# Side-chain edits in a minibinder against an InsO family transposase

## The starting design

The starting design is a 73-residue minibinder that lays its first and second helices against a largely helical face of an InsO family transposase from Pseudomonadota. The target sequence may represent a single domain of that protein.

Target: MFHAPAPNRLWLSDFTYVSTWVGFVYVAFVIDSYARRIVGWRVSRTAHASFVLDALEQALHERRPAHRGGLVHHSDRGSQYVSIRYTERLAEAGIEPSVGSVGDSYDNALAETINGLYKAEVIHRRGPWRSFEAVEFATLTWVDWFNHRRLLEPIGNIPPAEAEERYDVMLGEQQMAA

Starting binder: NDDIESTAKSAFKLYRAMRYSGDDGGDSRKMLRIAIELARFLFDDDDDDDDDEDLQDFAREVREARRRFRRRQ

Folding the sequences together gives this model.
């Protein structure tokens, strides 16, 4: 299985890293599983828990989900995601945590697929990476392209943002009919 | 290209500062959109600096948004 029945019902978080001339750079993503939309991201010079928290804060800022509105946040058991700061922030936002084992859950596989696409389409396409800023701006443009222009076969060969727009239109029609 | 990159950095840095302050006026989303548009100019493999009017407009919008944000601090 699986897909979420609506936006802001299941978010997935994961991170990866990129080698540059000045060391490793860490990249965190928060993904809304309904349409596979990247709703938060952060490129960081360090692997402290704060970079995954910053990606979460971006998602919260952009999506403004209802407090205790049924949103579940899923991650692996990585130290960043089970930290007190991260788990308290989820509780403050009224988001239910879900922490899975590393392995075969569909939610983990989706996050790993997004990391793989990021590496193939950004990191391996360009290099060597000379600076943190180059990675940051390449990630900025890729996320925007992924969300608004990349066609995803699992959601019907439309971009994630279009899939969410269709959901919003459908929801508005239901409310008018009522 | 240095002006485009500098303006994109300024816009993105301002967006993040507005996000951390909790301000959700239209300025934070505008700064993010400006940063995206300017980053596209940096990474597209065609026509990389033909649009001086857009850059000047973006730079003005970043300066004005920064001034408004500083007044709220």
């Amino acid at each position: 299985m699986f897909h979420a029945p609506a936006p802001n019902r299941l978010w997935l978080s994961d991170f990866t890293y990129v080698s540059t001339w000045v060391g490793f750079v860490y990249v965190a993503f928060v993904i809304d599983s309904y349409a596979r939309r990247i709703v938060g991201w952060r490129v960081s010079r360090t692997a402290h828990a704060s970079f995954v928290l910053d990606a979460l804060e971006q998602a919260l800022h952009e999506r403004r989900p209802a407090h205790r509105g049924g949103l579940v946040h899923h991650s692996d058991r990585g130290s960043q995601y089970v930290s007190i700061r991260y788990t308290e922030r989820l509780a403050e936002a009224g988001i239910e945590p879900s922490v899975g084992s590393v392995g075969d859950s569909y939610d983990n596989a989706l996050a790993e697929t997004i990391n793989g696409l990021y590496k193939a389409e950004v990191i391996h396409r360009r290099g060597p990476w000379r600076s943190f800023e180059a990675v940051e701006f390449a990630t900025l443009t890729w996320v925007d392209w992924f969300n608004h222009r990349r066609l995803l076969e699992p959601i019907g060969n439309i971009p994630p943002a279009e899939a969410e727009e269709r959901y919003d239109v459908m929801l508005g029609e239901q409310q008018m009919a009522a | 290209n240095d002006d485009i990159e500098s303006t994109a950095k300024s816009a993105f840095k301002l967006y993040r500062a507005m996000r951390y302050s909790g301000d959700d006026g239209g300025d934070s989303r505008k700064m993010l959109r400006i940063a995206i548009e300017l980053a596209r100019f940096l990474f597209d493999d065609d026509d990389d600096d033909d649009d001086d009017e857009d850059l000047q407009d973006f730079a003005r919008e970043v300066r004005e948004a920064r001034r408004r944000f500083r007044r709220r601090q």

All structures and binding outcomes described here are computed rather than measured.

At one end of the interface, binder A8, K9 and F43 gather around target F137. Nearby, binder F12 rests against target W41 and E136, and binder I36 against target L140 and D144. Binder R16 and R40 form salt bridges with target E136 and D144, respectively. The other end is more polar: binder Y15, Y20 and S28 hydrogen-bond to target E62, D54 and H61, respectively, while binder R19 pairs with target D54 and R29 with target E62.

Each candidate carries one edit to the binder and is compared with the current lead, initially the starting design.

## Y20->W

The Y20->W candidate's predicted grip on the target is far looser than the current lead's. Y20, in the first helix, hydrogen-bonds to target D54, whereas the tryptophan version cannot be placed reliably on the target. Losing the hydroxyl, adding a bulkier ring, or both may be responsible. Y20 stays.

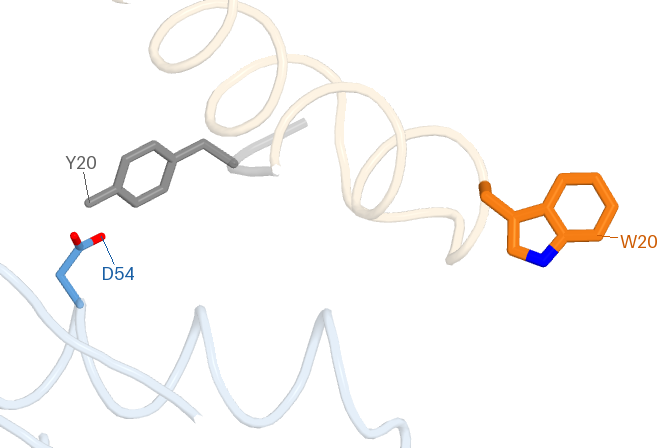
Y20->W overlaid on the earlier design's pose near target D54, with the old side chain gray, the new one orange and target residues blue. In every panel, a dashed line is a polar contact in that particular model; only those that persist from model to model count as bonds in the text.

## R19->S

Under R19->S, predicted binding is better. The arginine, in the first helix, forms a salt bridge with target D54 and lies against Q58 and H61; serine keeps only the H61 contact. Elsewhere, binder Y20 gains contact with target E57, A39 with target F137 and R40 with target T141, while binder R29 loses its salt bridge to target E62. A shorter side chain may let both helices settle more closely, outweighing the lost charge pairs. This candidate becomes the current lead.

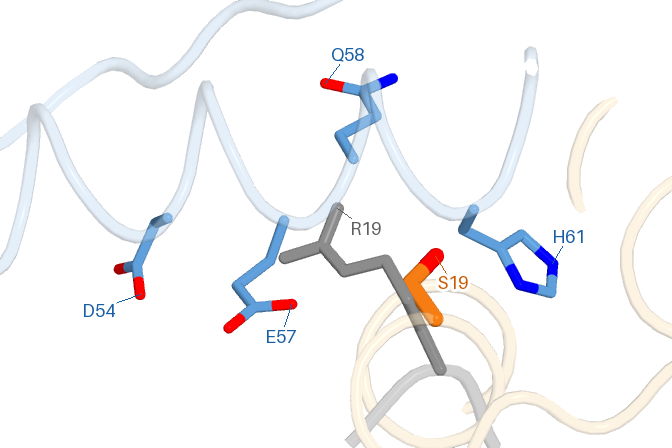
R19->S with target D54, E57, Q58 and H61.

## I4->L

Compared with the current lead, I4->L produces roughly equivalent predicted binding. Neither side chain makes a lasting target contact from this spot at the start of the first helix, which probably explains why the swap matters so little. I4 is retained.

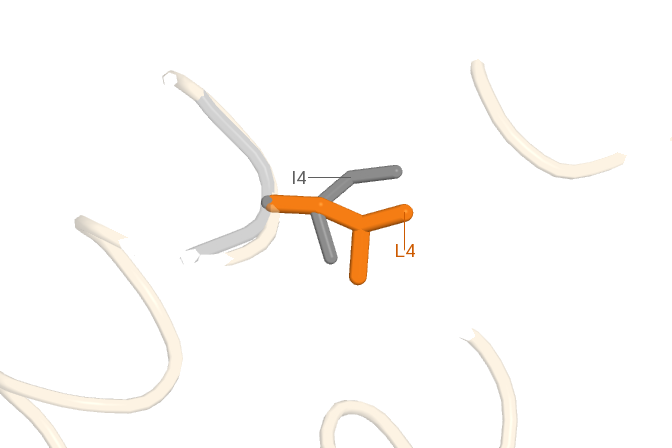
I4->L, with no target residue near enough to be drawn.

## Y15->H

The Y15->H candidate is predicted to associate less readily than the current lead. Y15, in the first helix, lies against target Q58 and E62 and hydrogen-bonds to both. Histidine holds no persistent contact, perhaps because it is too short to reach them. Binder S19 and S28 also lose their contacts with target H61, and binder K9 its contact with target F137. The edit is dropped.

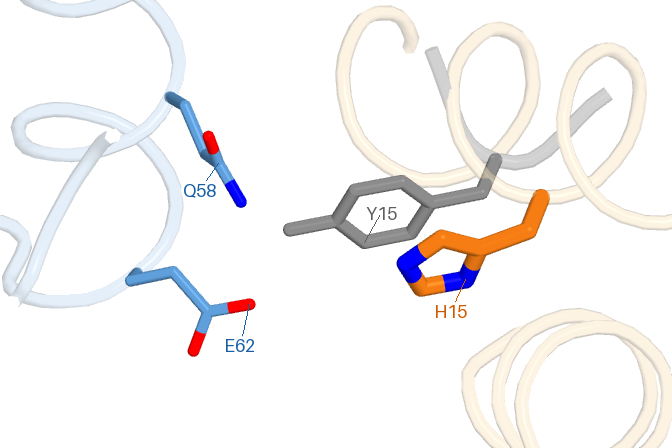
Y15->H with target Q58 and E62.

## K9->L

Predicted binding after K9->L is worse than that of the current lead. From the first helix, lysine lies along target E133 and F137. Leucine keeps F137 but loses E133, and a new contact between binder E5 and target F137 does not appear to compensate. Lysine's long, flexible chain and charged tip may better suit an aromatic ring with an acidic neighbor. K9 stays.

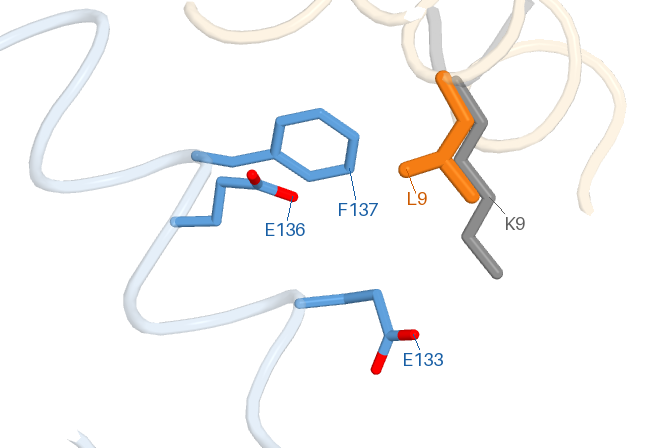
K9->L with target E133, E136 and F137.

## K9->R

With K9->R, predicted binding goes down sharply. The modelled complex is too uncertain to show whether arginine preserves lysine's contacts with target E133 and F137. Positive charge alone thus seems insufficient; with leucine also faring poorly, lysine's slender shape may matter too. The edit is not kept.

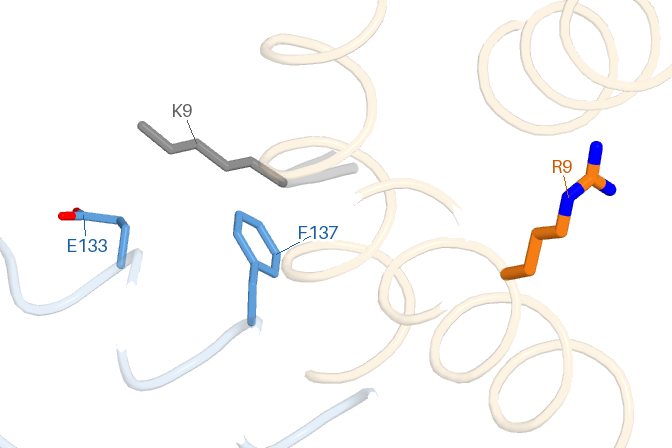
K9->R overlaid on the earlier design's pose, with target E133 and F137.

## M18->L

The M18->L candidate is expected to grip the target far more loosely. M18, in the first helix, only grazes target H61, yet the leucine version has no dependable binding arrangement. So slight a contact does not explain so large a loss. M18 remains.

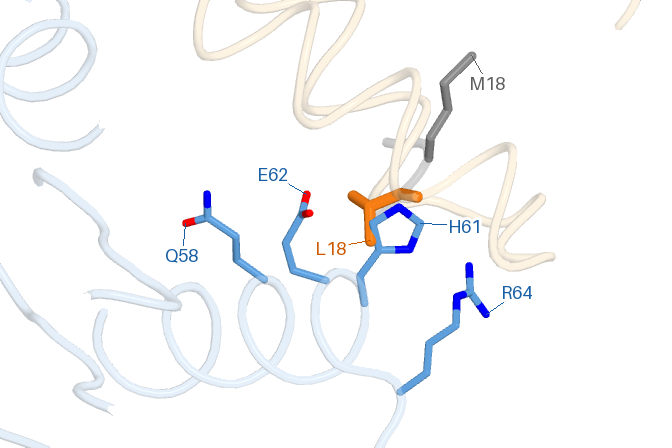
M18->L overlaid on the earlier design's pose, with target Q58, H61, E62 and R64.

## A35->E

Under A35->E, modelled binding is much worse. A35, in the second helix, sits just within reach of target L140, and with glutamate the binder's placement becomes uncertain. A longer, charged side chain may be hard to accommodate beside that hydrophobic residue. Alanine is kept.

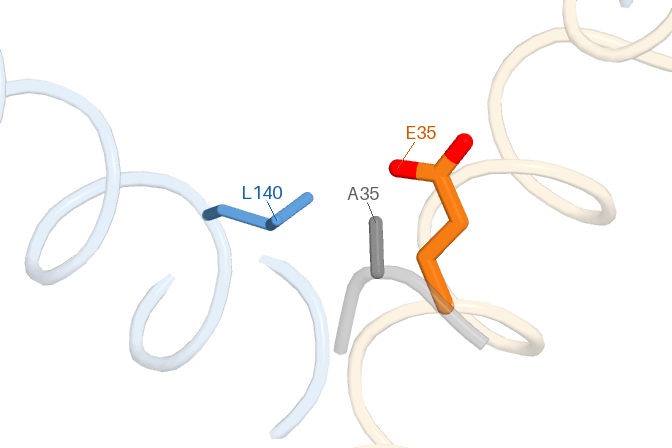
A35->E overlaid on the earlier design's pose, with target L140.

## S28->A

Relative to the current lead, S28->A produces far looser predicted binding. S28, in the second helix, hydrogen-bonds to target H61. Alanine lacks the necessary hydroxyl, and the candidate yields no trustworthy complex, suggesting that this bond helps position the binder. The edit is set aside.

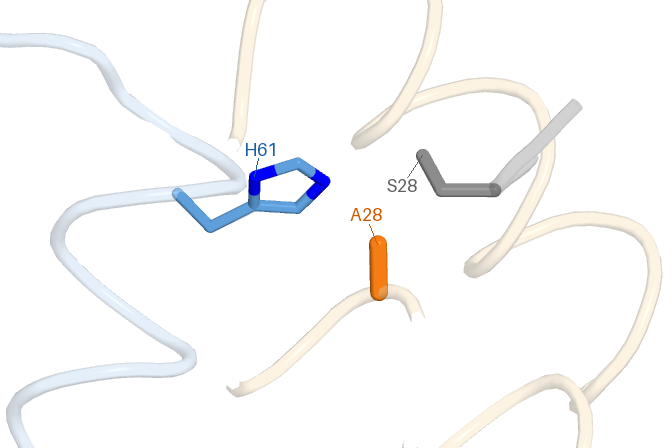
S28->A overlaid on the earlier design's pose, with target H61.

## Y15->S

The Y15->S candidate is predicted to associate much less readily, and its position on the target is unresolved. Serine offers a hydroxyl but lacks the ring that carries tyrosine's hydroxyl out to target Q58 and E62. As with histidine, insufficient reach is a plausible cause. Y15 stays.

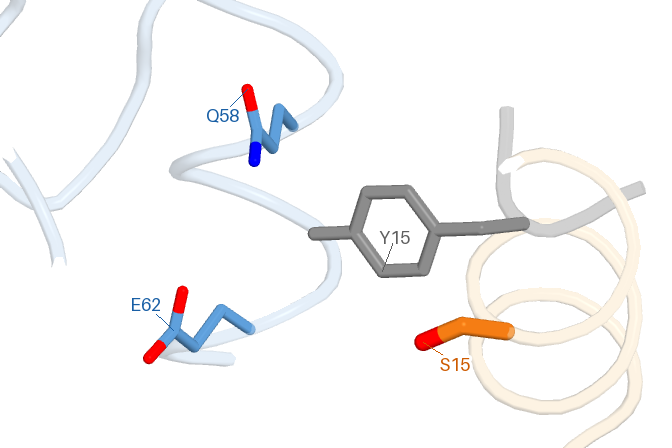
Y15->S with target Q58 and E62.

## S28->N

Computed binding after S28->N is worse than that of the current lead. Asparagine only brushes target H61, where serine makes a hydrogen bond. Binder Y15 also stops resting against target Q58, and binder Y20 against target E57. Together with the alanine result, this suggests a need for a side chain that is both small and able to hydrogen-bond. S28 is retained.

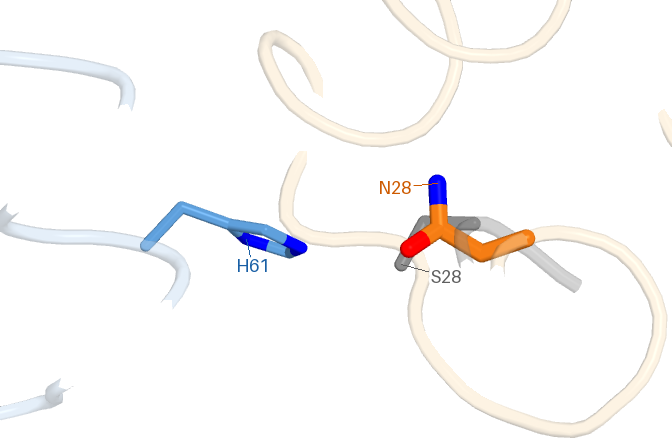
S28->N with target H61.

## F12->L

With F12->L, predicted binding goes up markedly. Phenylalanine, in the first helix, contacts target W41, E136 and L140; leucine keeps W41 and E136 but gives up L140. Binder R16 gains a hydrogen bond to the backbone of target W41 and binder E5 comes against target F137, although binder R40 loses contact with target T141. The smaller hydrophobic side chain may allow the helix a closer approach to the strand bearing W41. This candidate becomes the current lead, carrying S19 and L12.

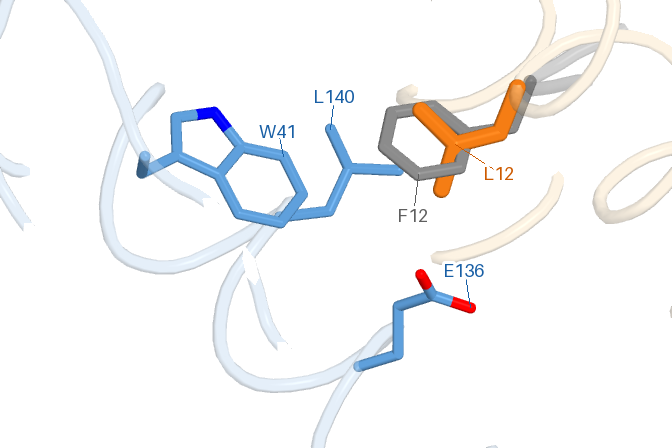
F12->L with target W41, E136 and L140.

## Y15->H with L12 in place

In this background, the Y15->H candidate's predicted grip is far looser than the current lead's. Tyrosine still lies against and hydrogen-bonds to target Q58 and E62, while the histidine version cannot be positioned with any certainty. The gain from L12 does not seem to relieve the dependence on Y15, which stays.

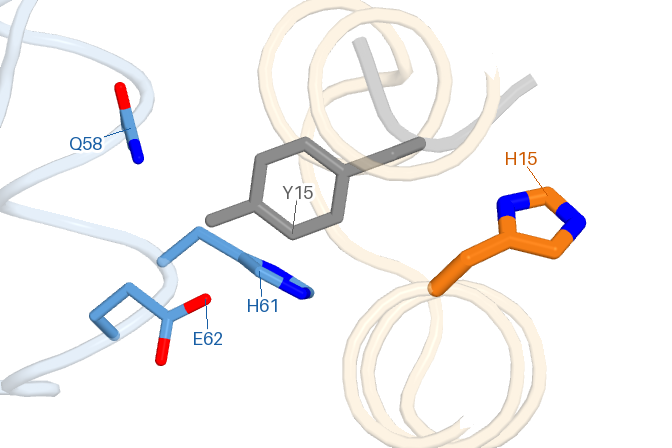
Y15->H overlaid on the earlier design's pose, with target Q58, H61 and E62.

## L12->I

Under L12->I, predicted binding is worse. Leucine touches target W41 and E136, whereas isoleucine loses W41 and meets E136, F137 and L140. Isoleucine branches nearer the backbone, which may steer its bulk away from the tryptophan. Since phenylalanine also reaches W41 yet fares worse than leucine, both size and shape appear to count. L12 is kept.

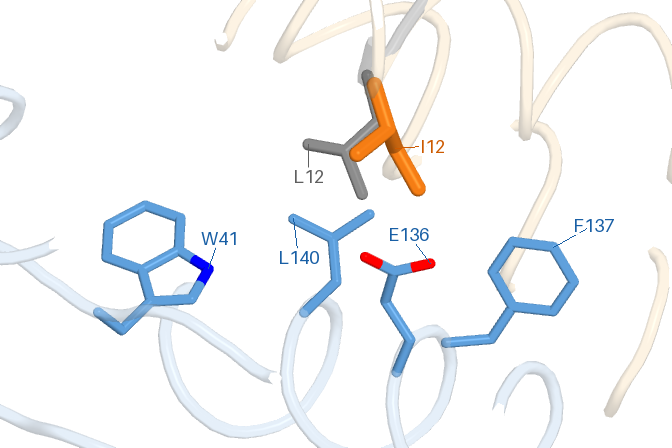
L12->I with target W41, E136, F137 and L140.

## L42->Y

Compared with the current lead, L42->Y produces tighter predicted binding. Leucine, in the second helix, contacts target F137; tyrosine keeps that contact and extends to A134. The longer aromatic side chain probably covers more of the nonpolar surface on this target helix. This candidate becomes the current lead.

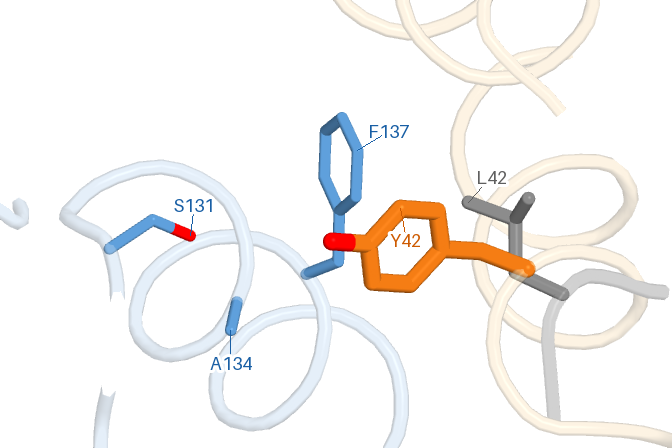
L42->Y with target S131, A134 and F137.

## R40->K

The R40->K candidate is predicted to associate about as readily as the current lead. Either side chain forms a salt bridge from the second helix to target D144, so the charge appears to matter more than the group carrying it. R40 is retained.

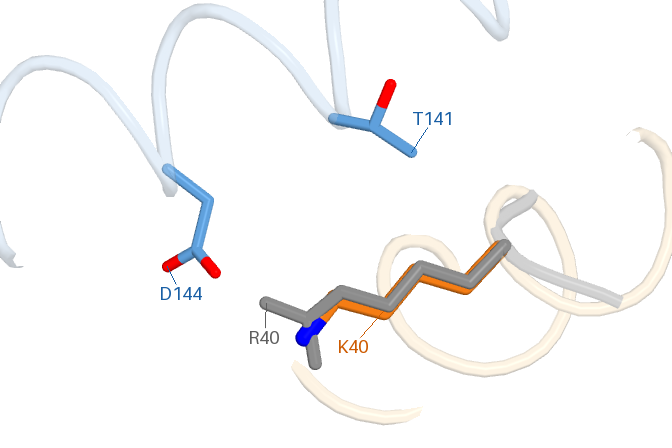
R40->K with target T141 and D144.

## The final design

The best design overall combines R19->S, F12->L and L42->Y. It is predicted to bind far better than the starting design, and its interface is modelled with confidence.

Final binder: NDDIESTAKSALKLYRAMSYSGDDGGDSRKMLRIAIELARFYFDDDDDDDDDEDLQDFAREVREARRRFRRRQ

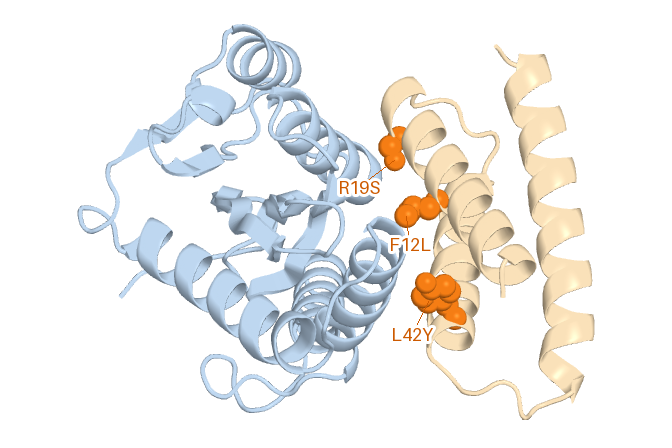
The final complex, with the target pale blue, the binder pale orange and side chains that differ from the start as orange spheres.

## What the predictions favor against this target

The predictions favor nonpolar coverage around target F137, supplied by binder A8, A39, Y42 and F43, with I36 against nearby target L140. Of these positions only 42 is varied, and tyrosine is preferred there to leucine. Beside target W41, binder position 12 favors leucine over both the larger phenylalanine and the differently branched isoleucine.

At the polar end, the preference is for hydroxyls at suitable distances: tyrosine at binder 15 for target Q58 and E62, tyrosine at 20 for target D54, and serine at 28 for target H61. Position 19 favors small serine over arginine, even at the cost of a salt bridge. Target D144 pairs equally well with arginine or lysine at binder 40. Position 9 is more selective, favoring lysine, which in the final design lies against target F137 and forms a salt bridge with E133.

The predictions argue against shortening Y15, replacing Y20 with tryptophan, removing or enlarging the polar group of S28, and placing glutamate at binder 35 beside target L140. They also disfavor leucine in place of M18, for reasons the contacts leave unclear.